The target is a CARD domain-containing protein from Ignisphaera aggregans.

Target sequence: MVKRKRDRLSILFDILKALSEEPQNPTKLAVLVNMPYDRLKKILDELVEKGLLQYEEQGRVRIYSLSKDGCKVYEELRRVRKVLQDYGLLD

Starting antibody Fv, numbered sequentially along each chain: VH: EVQLVQSGAEVKKPGESLKISCKGSGYTFTYFSIGWVRQMPGKGLEWMGIINAKDLGTRYSPSFQGQVTISADKSISTAYLQWSSLKASDTAMYYCAREHYNRGAFEFWGQGTLVTVSS VL: DIVMTQSPDSLAVSLGERATINCKSSQSVYSSKDKLNYLAWYQQKPGQPPKLLIYWADIQQSGVPDRFSGSGSGTDFTLTISSLQAEDVAVYYCQQSYGDPWTFGQGTKVEIK

Modelled complex:
């Protein structure tokens, strides 16, 4: 079965949603958002550079979390998605 | 699902020691801070202090500094609030609550532990 | 300590009407560094622990009904219940986390008129 590709906005939302619930290491996050580790790593690096994510080192592992700006972006996306769902325009 | 389950109600006499517990489940305990909030009968909410479950660092309200000890055991995902010598004025409901990650607000709350201290 | 003062102490509102609760802090809880107000609102029903409604002054917690909204900045904050429901009978608390110790307002009791 060929897997349907998510658009970039949906991928962003999935990452932010997972991190809104709890900080994550990138291996677990890759499973949660159903994405290959190498691709996720590039996105995480970009989101950190853009100021939406932050991380701290725990030994050899990075633990990623939402920055304040990342939380704000997630909440705006969540509101918009709810409105569209209420109109039946999203699942 | 995230849960904080507190130890049961306590009836104590002045001068006795007490350690109450707050067990977290459904999340990674070391990623969050646990706060303790007192509510005296018929009164409002008071922040007692908070513990970072990763490094076990604590911060106390000045009103409670030296009066209680906040601690945690990472291996069993449990935070504690402890008195070495209870007073009648310690009679209250005690809540533990998990901080919404670095947001300064308490997202999940335990059911509360009623502590009654009377002679 | 940052003192949080709520008004009114109690409020009776007809079902379906708007309820407005004010919270004033003795000093600003706005962080210029974070560009955020460290102000939260809680609901507490009898015999229950508090429940988070709003954080950072105006961010609705997940799972909270849309009728609850927060506004304000600096020292003056408002919780609005746009259309009061029977299940909204509770005591409401504001809380700041700008400075230690974190502090709560004295509470506002909301009842059906």

All structures and binding effects here are computed rather than measured, and may be mistaken.

Relative to the starting design, is the VH Y31E / VL W102F variant a tighter or a looser binder?

Prediction: Tighter. In CDR-H1, Y31 rests against target E22 and P23, whereas the glutamate keeps only P23. VL position 102, in CDR-L3, makes no lasting contact either way. Meanwhile VH Y101 gains hydrogen bonds to the backbone of target L19 and L66 and packs against E22, which may explain the improvement. Both substitutions enter the running best.

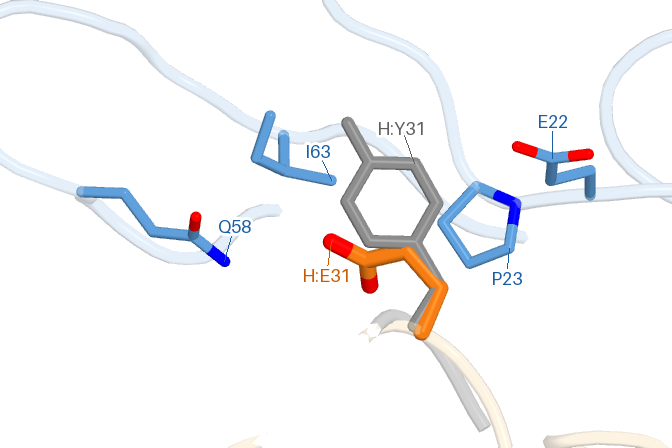
VH Y31E near target E22, P23, Q58 and I63, with the old side chain gray, the new one orange and target residues blue. Here and below, any dashes link polar atoms that lie close in one sampled model; some don't hold up in repeat predictions, and the text doesn't count them.

Is VH Y101E / VL D34E an upgrade over the running best?

Prediction: No, it's a steep downgrade, and the variant cannot be placed reliably on the target. In CDR-H3, Y101 lays its ring against target E22, P23 and S65 while bonding to the backbone. Glutamate lacks that ring and reach, and would bring negative charge near E22. Lengthening D34, which meets target K68 and K72 from CDR-L1, may also contribute.

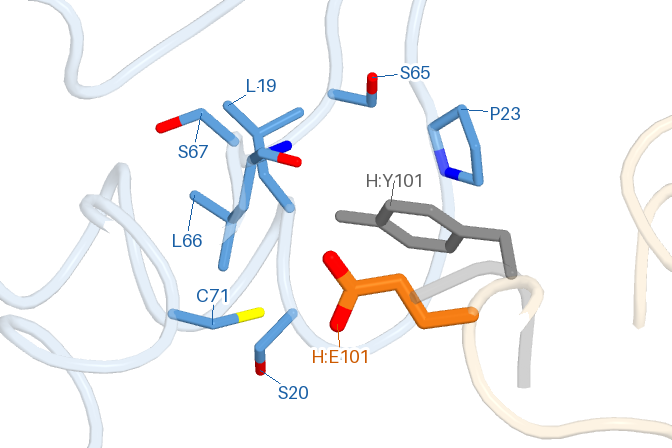
VH Y101E, overlaid on the earlier pose, near target L19, P23, S65 and L66.

How does predicted affinity change with VH F32L / VH R98E?

Prediction: It falls sharply, and no dependable binding arrangement emerges. F32 in CDR-H1 covers target E22 and P23, a job leucine may do less well. R98, at the base of CDR-H3, only grazes target E21, but reversing its charge could introduce repulsion.

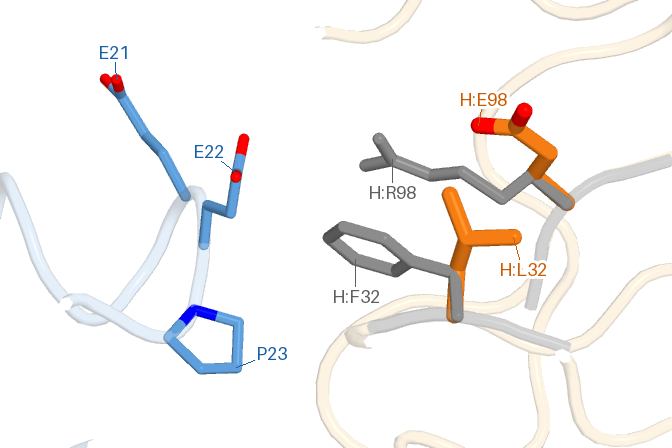
VH F32L / VH R98E, overlaid on the earlier pose, near target E21, E22 and P23.

VH Y101P / VL Y38D: keep or toss?

Prediction: Toss; binding worsens greatly. Proline retains none of Y101's contacts, and neighboring VH H100 loses its hydrogen bond to the backbone of target S20. In CDR-L1, Y38 packs and hydrogen-bonds with target K68. Aspartate offers a complementary charge but hardly reaches that lysine, probably because it is too short.

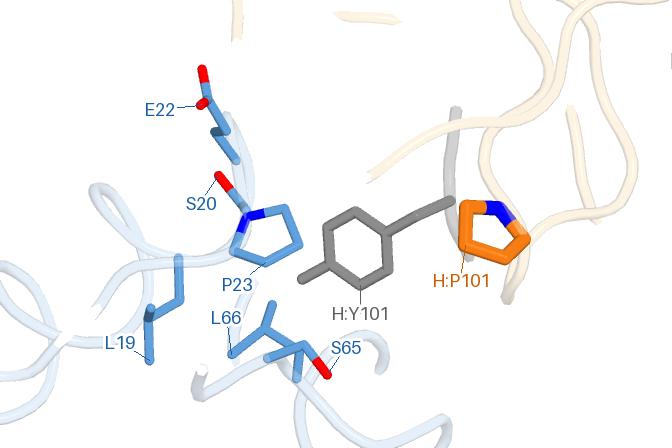
VH Y101P near target L19, E22, P23, S65 and L66.

Does the VH N102W / VL L36P variant gain or lose affinity?

Prediction: It loses a great deal, and its placement becomes uncertain. N102 in CDR-H3 bonds to the backbone of target L66 and lies against K68, where tryptophan may be too bulky. Proline replaces a leucine resting on target K72 and could also distort CDR-L1.

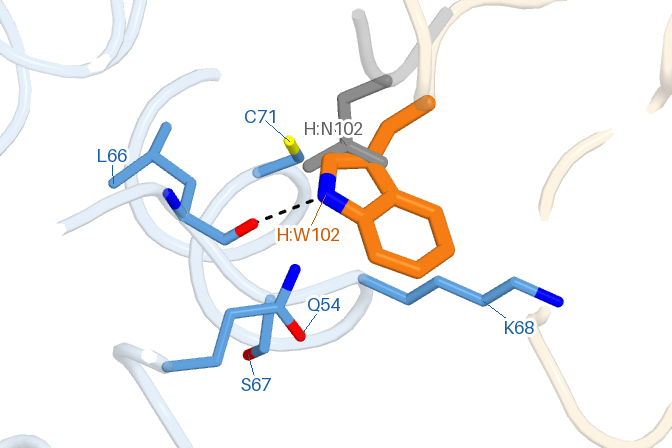
VH N102W near target L66, S67, K68 and C71.

Is the VH Y27T / VH E31Q variant a tighter or a looser binder than the running best?

Prediction: Much looser. Position 27 in CDR-H1 merely brushes target E22 before and after, while Q31 nearly loses the contact E31 has with target P23. The backbone bond from VH T28 to target E22 disappears, as does that from VL K35 to target K72. Y27 may help shape its loop.

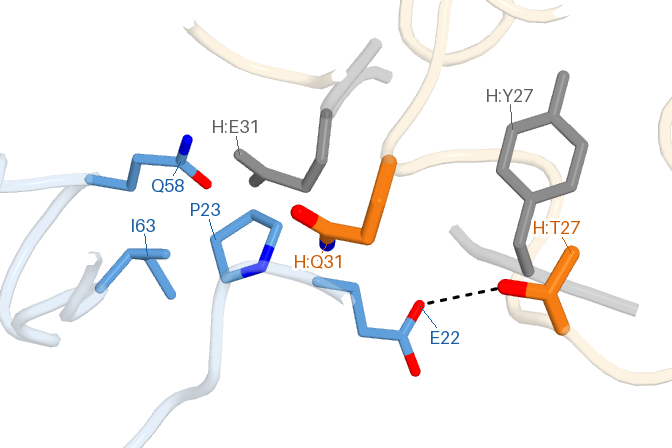
VH Y27T / VH E31Q near target E22, P23, Q58 and I63.

Is VH Y27K / VL Q60W an upgrade for binding?

Prediction: No, it's a major downgrade. The antibody shifts, the new lysine sits near the like-charged target K28, and VH T28 and F32 lose their hold on target E22. In CDR-L2, Q60's backbone bond to target R78 gives way to tryptophan packing against R79, apparently too little compensation.

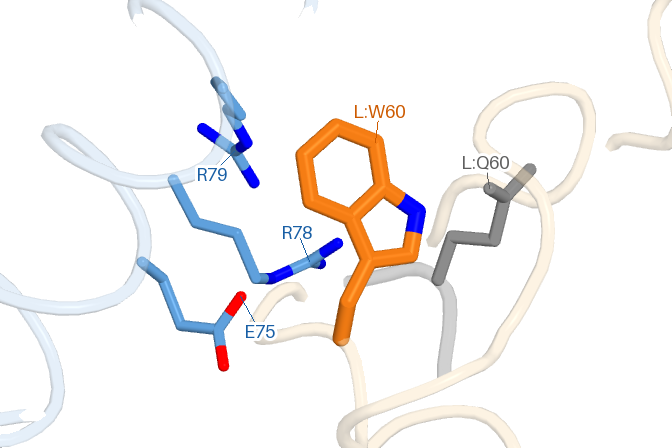
VL Q60W near target E75, R78 and R79.

What happens to predicted affinity with VH T30K / VH N102L?

Prediction: It rises. T30 in CDR-H1 has no persistent contact, but the longer lysine reaches target Q58 with a hydrogen bond. L102 trades asparagine's bond to the target backbone for packing against L66, K68 and C71, suggesting that this patch suits a medium-sized hydrophobic side chain. Either change could be responsible, and both join the running best.

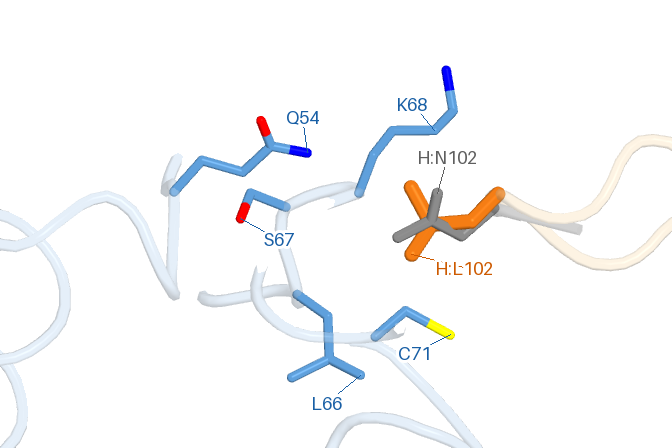
VH N102L near target L66, S67, K68 and C71.

VH Y27F / VL W56L: keep or toss?

Prediction: Toss; binding is far weaker. Like tyrosine, F27 scarcely meets target E22. In CDR-L2, W56 lies against target C71, which the smaller leucine fails to reach, and VL D34 loses its salt bridge to target K68. New polar contacts with target R78 and R79 do not appear to make up for this.

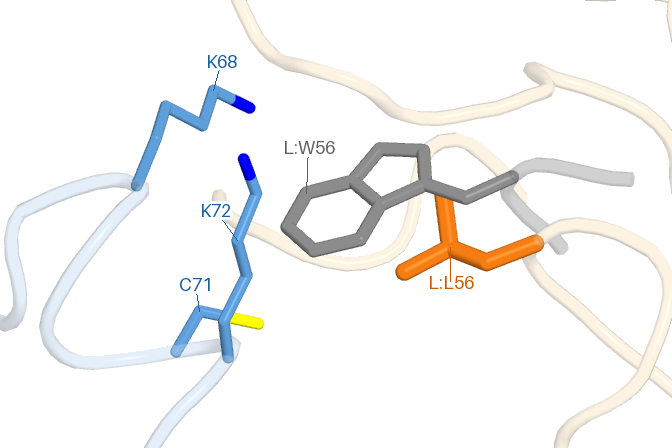
VL W56L near target K68, C71 and K72.

Does the VH F32M / VH Y101Q variant gain or lose affinity?

Prediction: It loses heavily. Both original rings pack against target E22, and neither flexible replacement holds any lasting contact. Glutamine can form hydrogen bonds, yet it does not reproduce Y101's links to the backbone of target L19 and L66, so shape and reach probably matter alongside polarity.

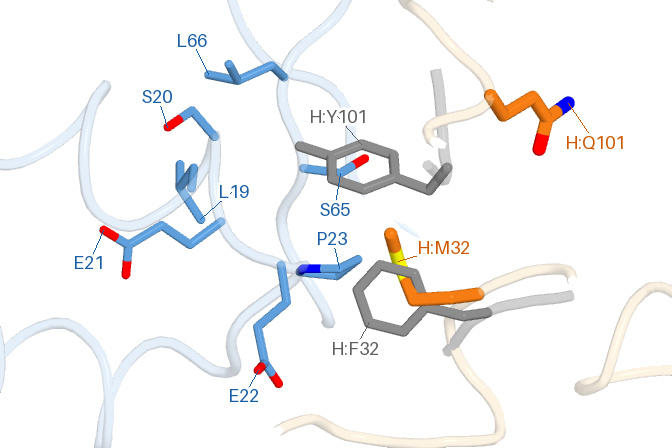
VH F32M / VH Y101Q near target L19, E22, P23, S65 and L66.

Relative to the running best, is VH Y101N / VH L102K tighter or looser?

Prediction: Far looser. Both CDR-H3 positions let go of the target and the antibody moves, breaking the salt bridge between VH K54 and target E56. Asparagine is probably too small to stand in for tyrosine, and lysine would put positive charge where leucine packs against target K68.

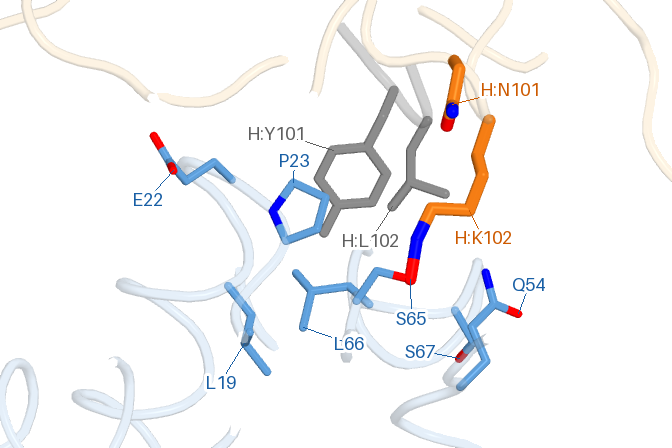
VH Y101N / VH L102K near target L19, P23, S65 and L66.

Is VH E31Y / VH G57N an upgrade over the running best?

Prediction: Yes, it's an upgrade. E31 touches target P23 and hydrogen-bonds to Q58, but sits near the like-charged E56. The restored tyrosine gives up that bond, removes the likely repulsion and packs against both P23 and I63. Position 57 in CDR-H2 has no stable contact either way, though an indirect effect is possible. This result also cautions against crediting glutamate for the first variant's gain. Both substitutions are carried forward.

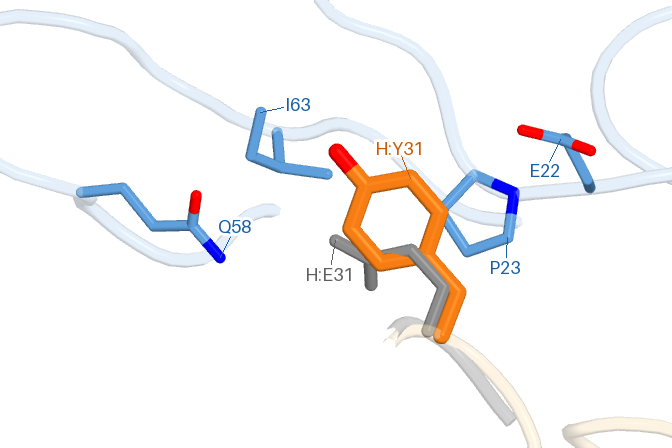
VH E31Y near target E22, P23, Q58 and I63.

How does predicted affinity respond to VH T28L / VH Y31F?

Prediction: It falls. F31 preserves tyrosine's packing against target P23 and I63. L28 keeps the backbone bond to target E22, but replaces threonine's side-chain hydrogen bond with simple packing. A carboxylate generally prefers a polar partner, making this the likelier cause.

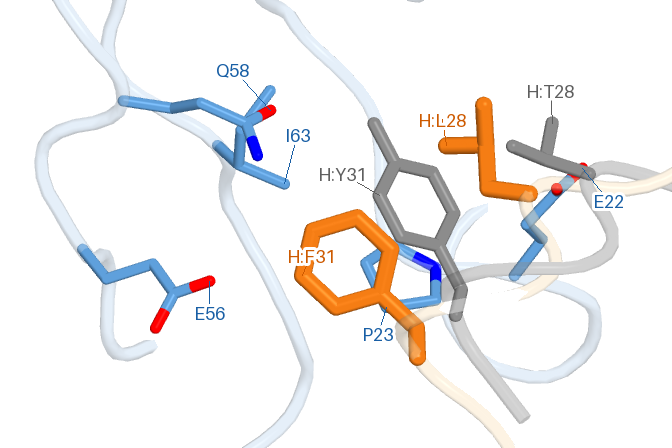
VH T28L / VH Y31F near target E22, P23 and I63.

VH Y27R / VL Y55K: keep or toss?

Prediction: Toss; binding worsens considerably. At VL framework position 55, tyrosine's hydrogen bond to target E75 becomes a salt bridge, which looks attractive in isolation. However, the antibody shifts, R27 lands against target I63, and VH T28, F32 and H100 lose contacts with target E22 and S20. Those losses seem to outweigh the new charge pair.

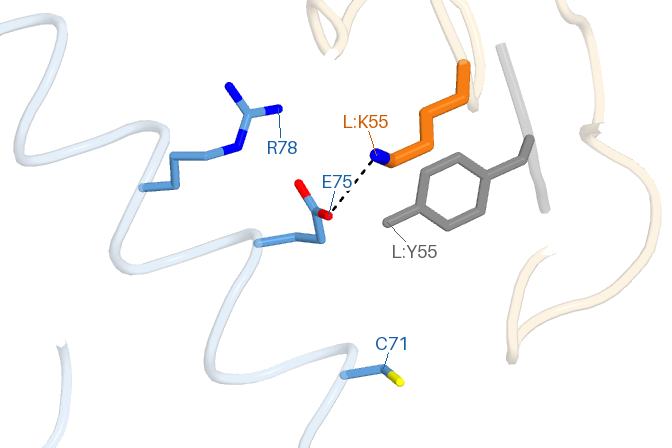
VL Y55K near target C71, E75 and R78.

Does the VH Y27L / VH L102M variant gain or lose affinity?

Prediction: It loses substantially. L27 packs against target E22, which tyrosine only skims. M102 gives up leucine's packing on target L66 and S67, but stays on K68, adds a backbone bond to it and reaches C71. These contacts do not readily explain so large a drop, although a disturbed CDR-H1 is again possible.

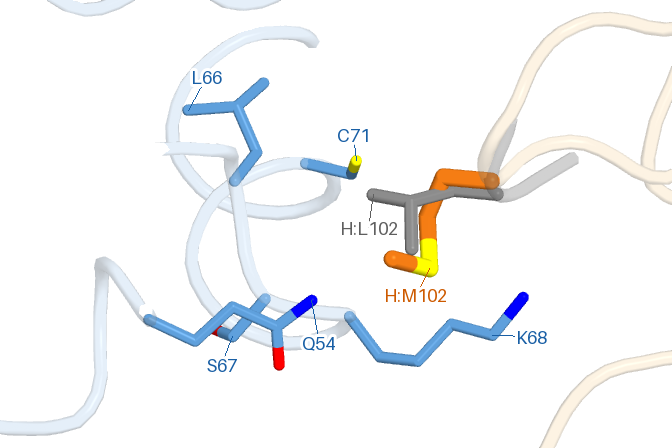
VH L102M near target L66, S67, K68 and C71.

Is the VL Q61S / VL S62F variant a tighter or a looser binder than the running best?

Prediction: Neither; affinity is about the same. Both CDR-L2 positions only graze target R78 before and after, so their size seems to matter little. The running best stays unchanged.

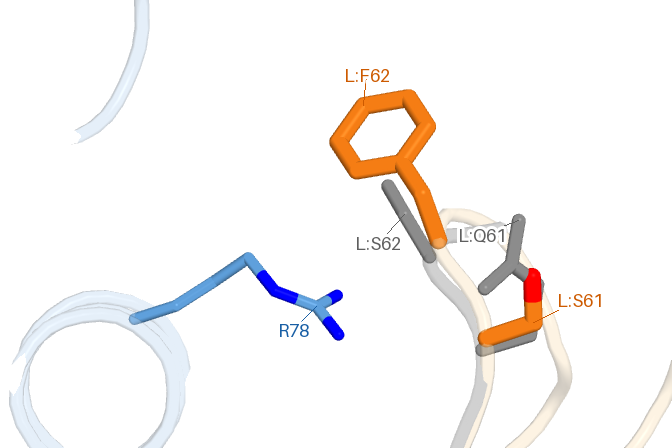
VL Q61S / VL S62F near target R78.

The best design overall, predicted to bind far better than the start, carries VH T30K / G57N / N102L and VL W102F, with VH position 31 back to tyrosine.

Final sequence: VH: EVQLVQSGAEVKKPGESLKISCKGSGYTFKYFSIGWVRQMPGKGLEWMGIINAKDLNTRYSPSFQGQVTISADKSISTAYLQWSSLKASDTAMYYCAREHYLRGAFEFWGQGTLVTVSS VL: DIVMTQSPDSLAVSLGERATINCKSSQSVYSSKDKLNYLAWYQQKPGQPPKLLIYWADIQQSGVPDRFSGSGSGTDFTLTISSLQAEDVAVYYCQQSYGDPFTFGQGTKVEIK

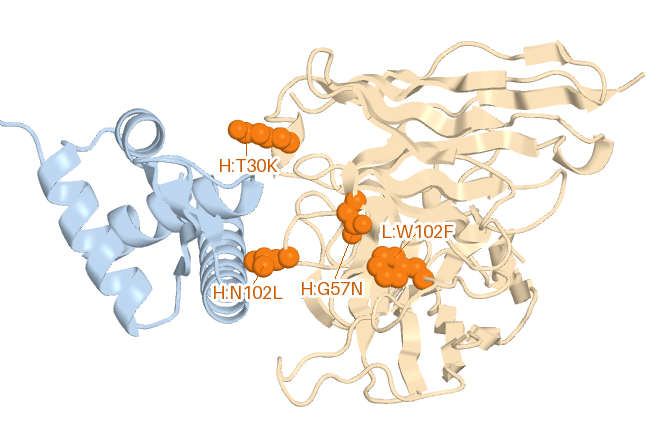
The final complex, with the target pale blue, the binder pale orange and side chains that differ from the start as orange spheres.

Because substitutions come in pairs, the preferences at individual positions remain inferences. The predictions favor tyrosine at VH 101, packing around target P23 and bonding to the backbone of L19 and L66, with leucine at VH 102 against target L66, S67 and K68. In CDR-H1, they favor a hydrogen-bonding T28 and an aromatic F32 at target E22, and an uncharged ring at position 31 over P23 and I63. VH K54 and R103 supply positive partners for target E56 and E75. Along the target helix bearing K68, C71 and E75, the favored design keeps aromatic VL Y38, Y55 and W56, plus an acidic VL D34 for K68.

The predictions argue against removing these rings, placing tryptophan or lysine at VH 102, or gaining a charge pair at the expense of the overall fit. They also favor leaving VH Y27 alone: it hardly contacts the target, yet every variant that replaces it is predicted to bind much more weakly.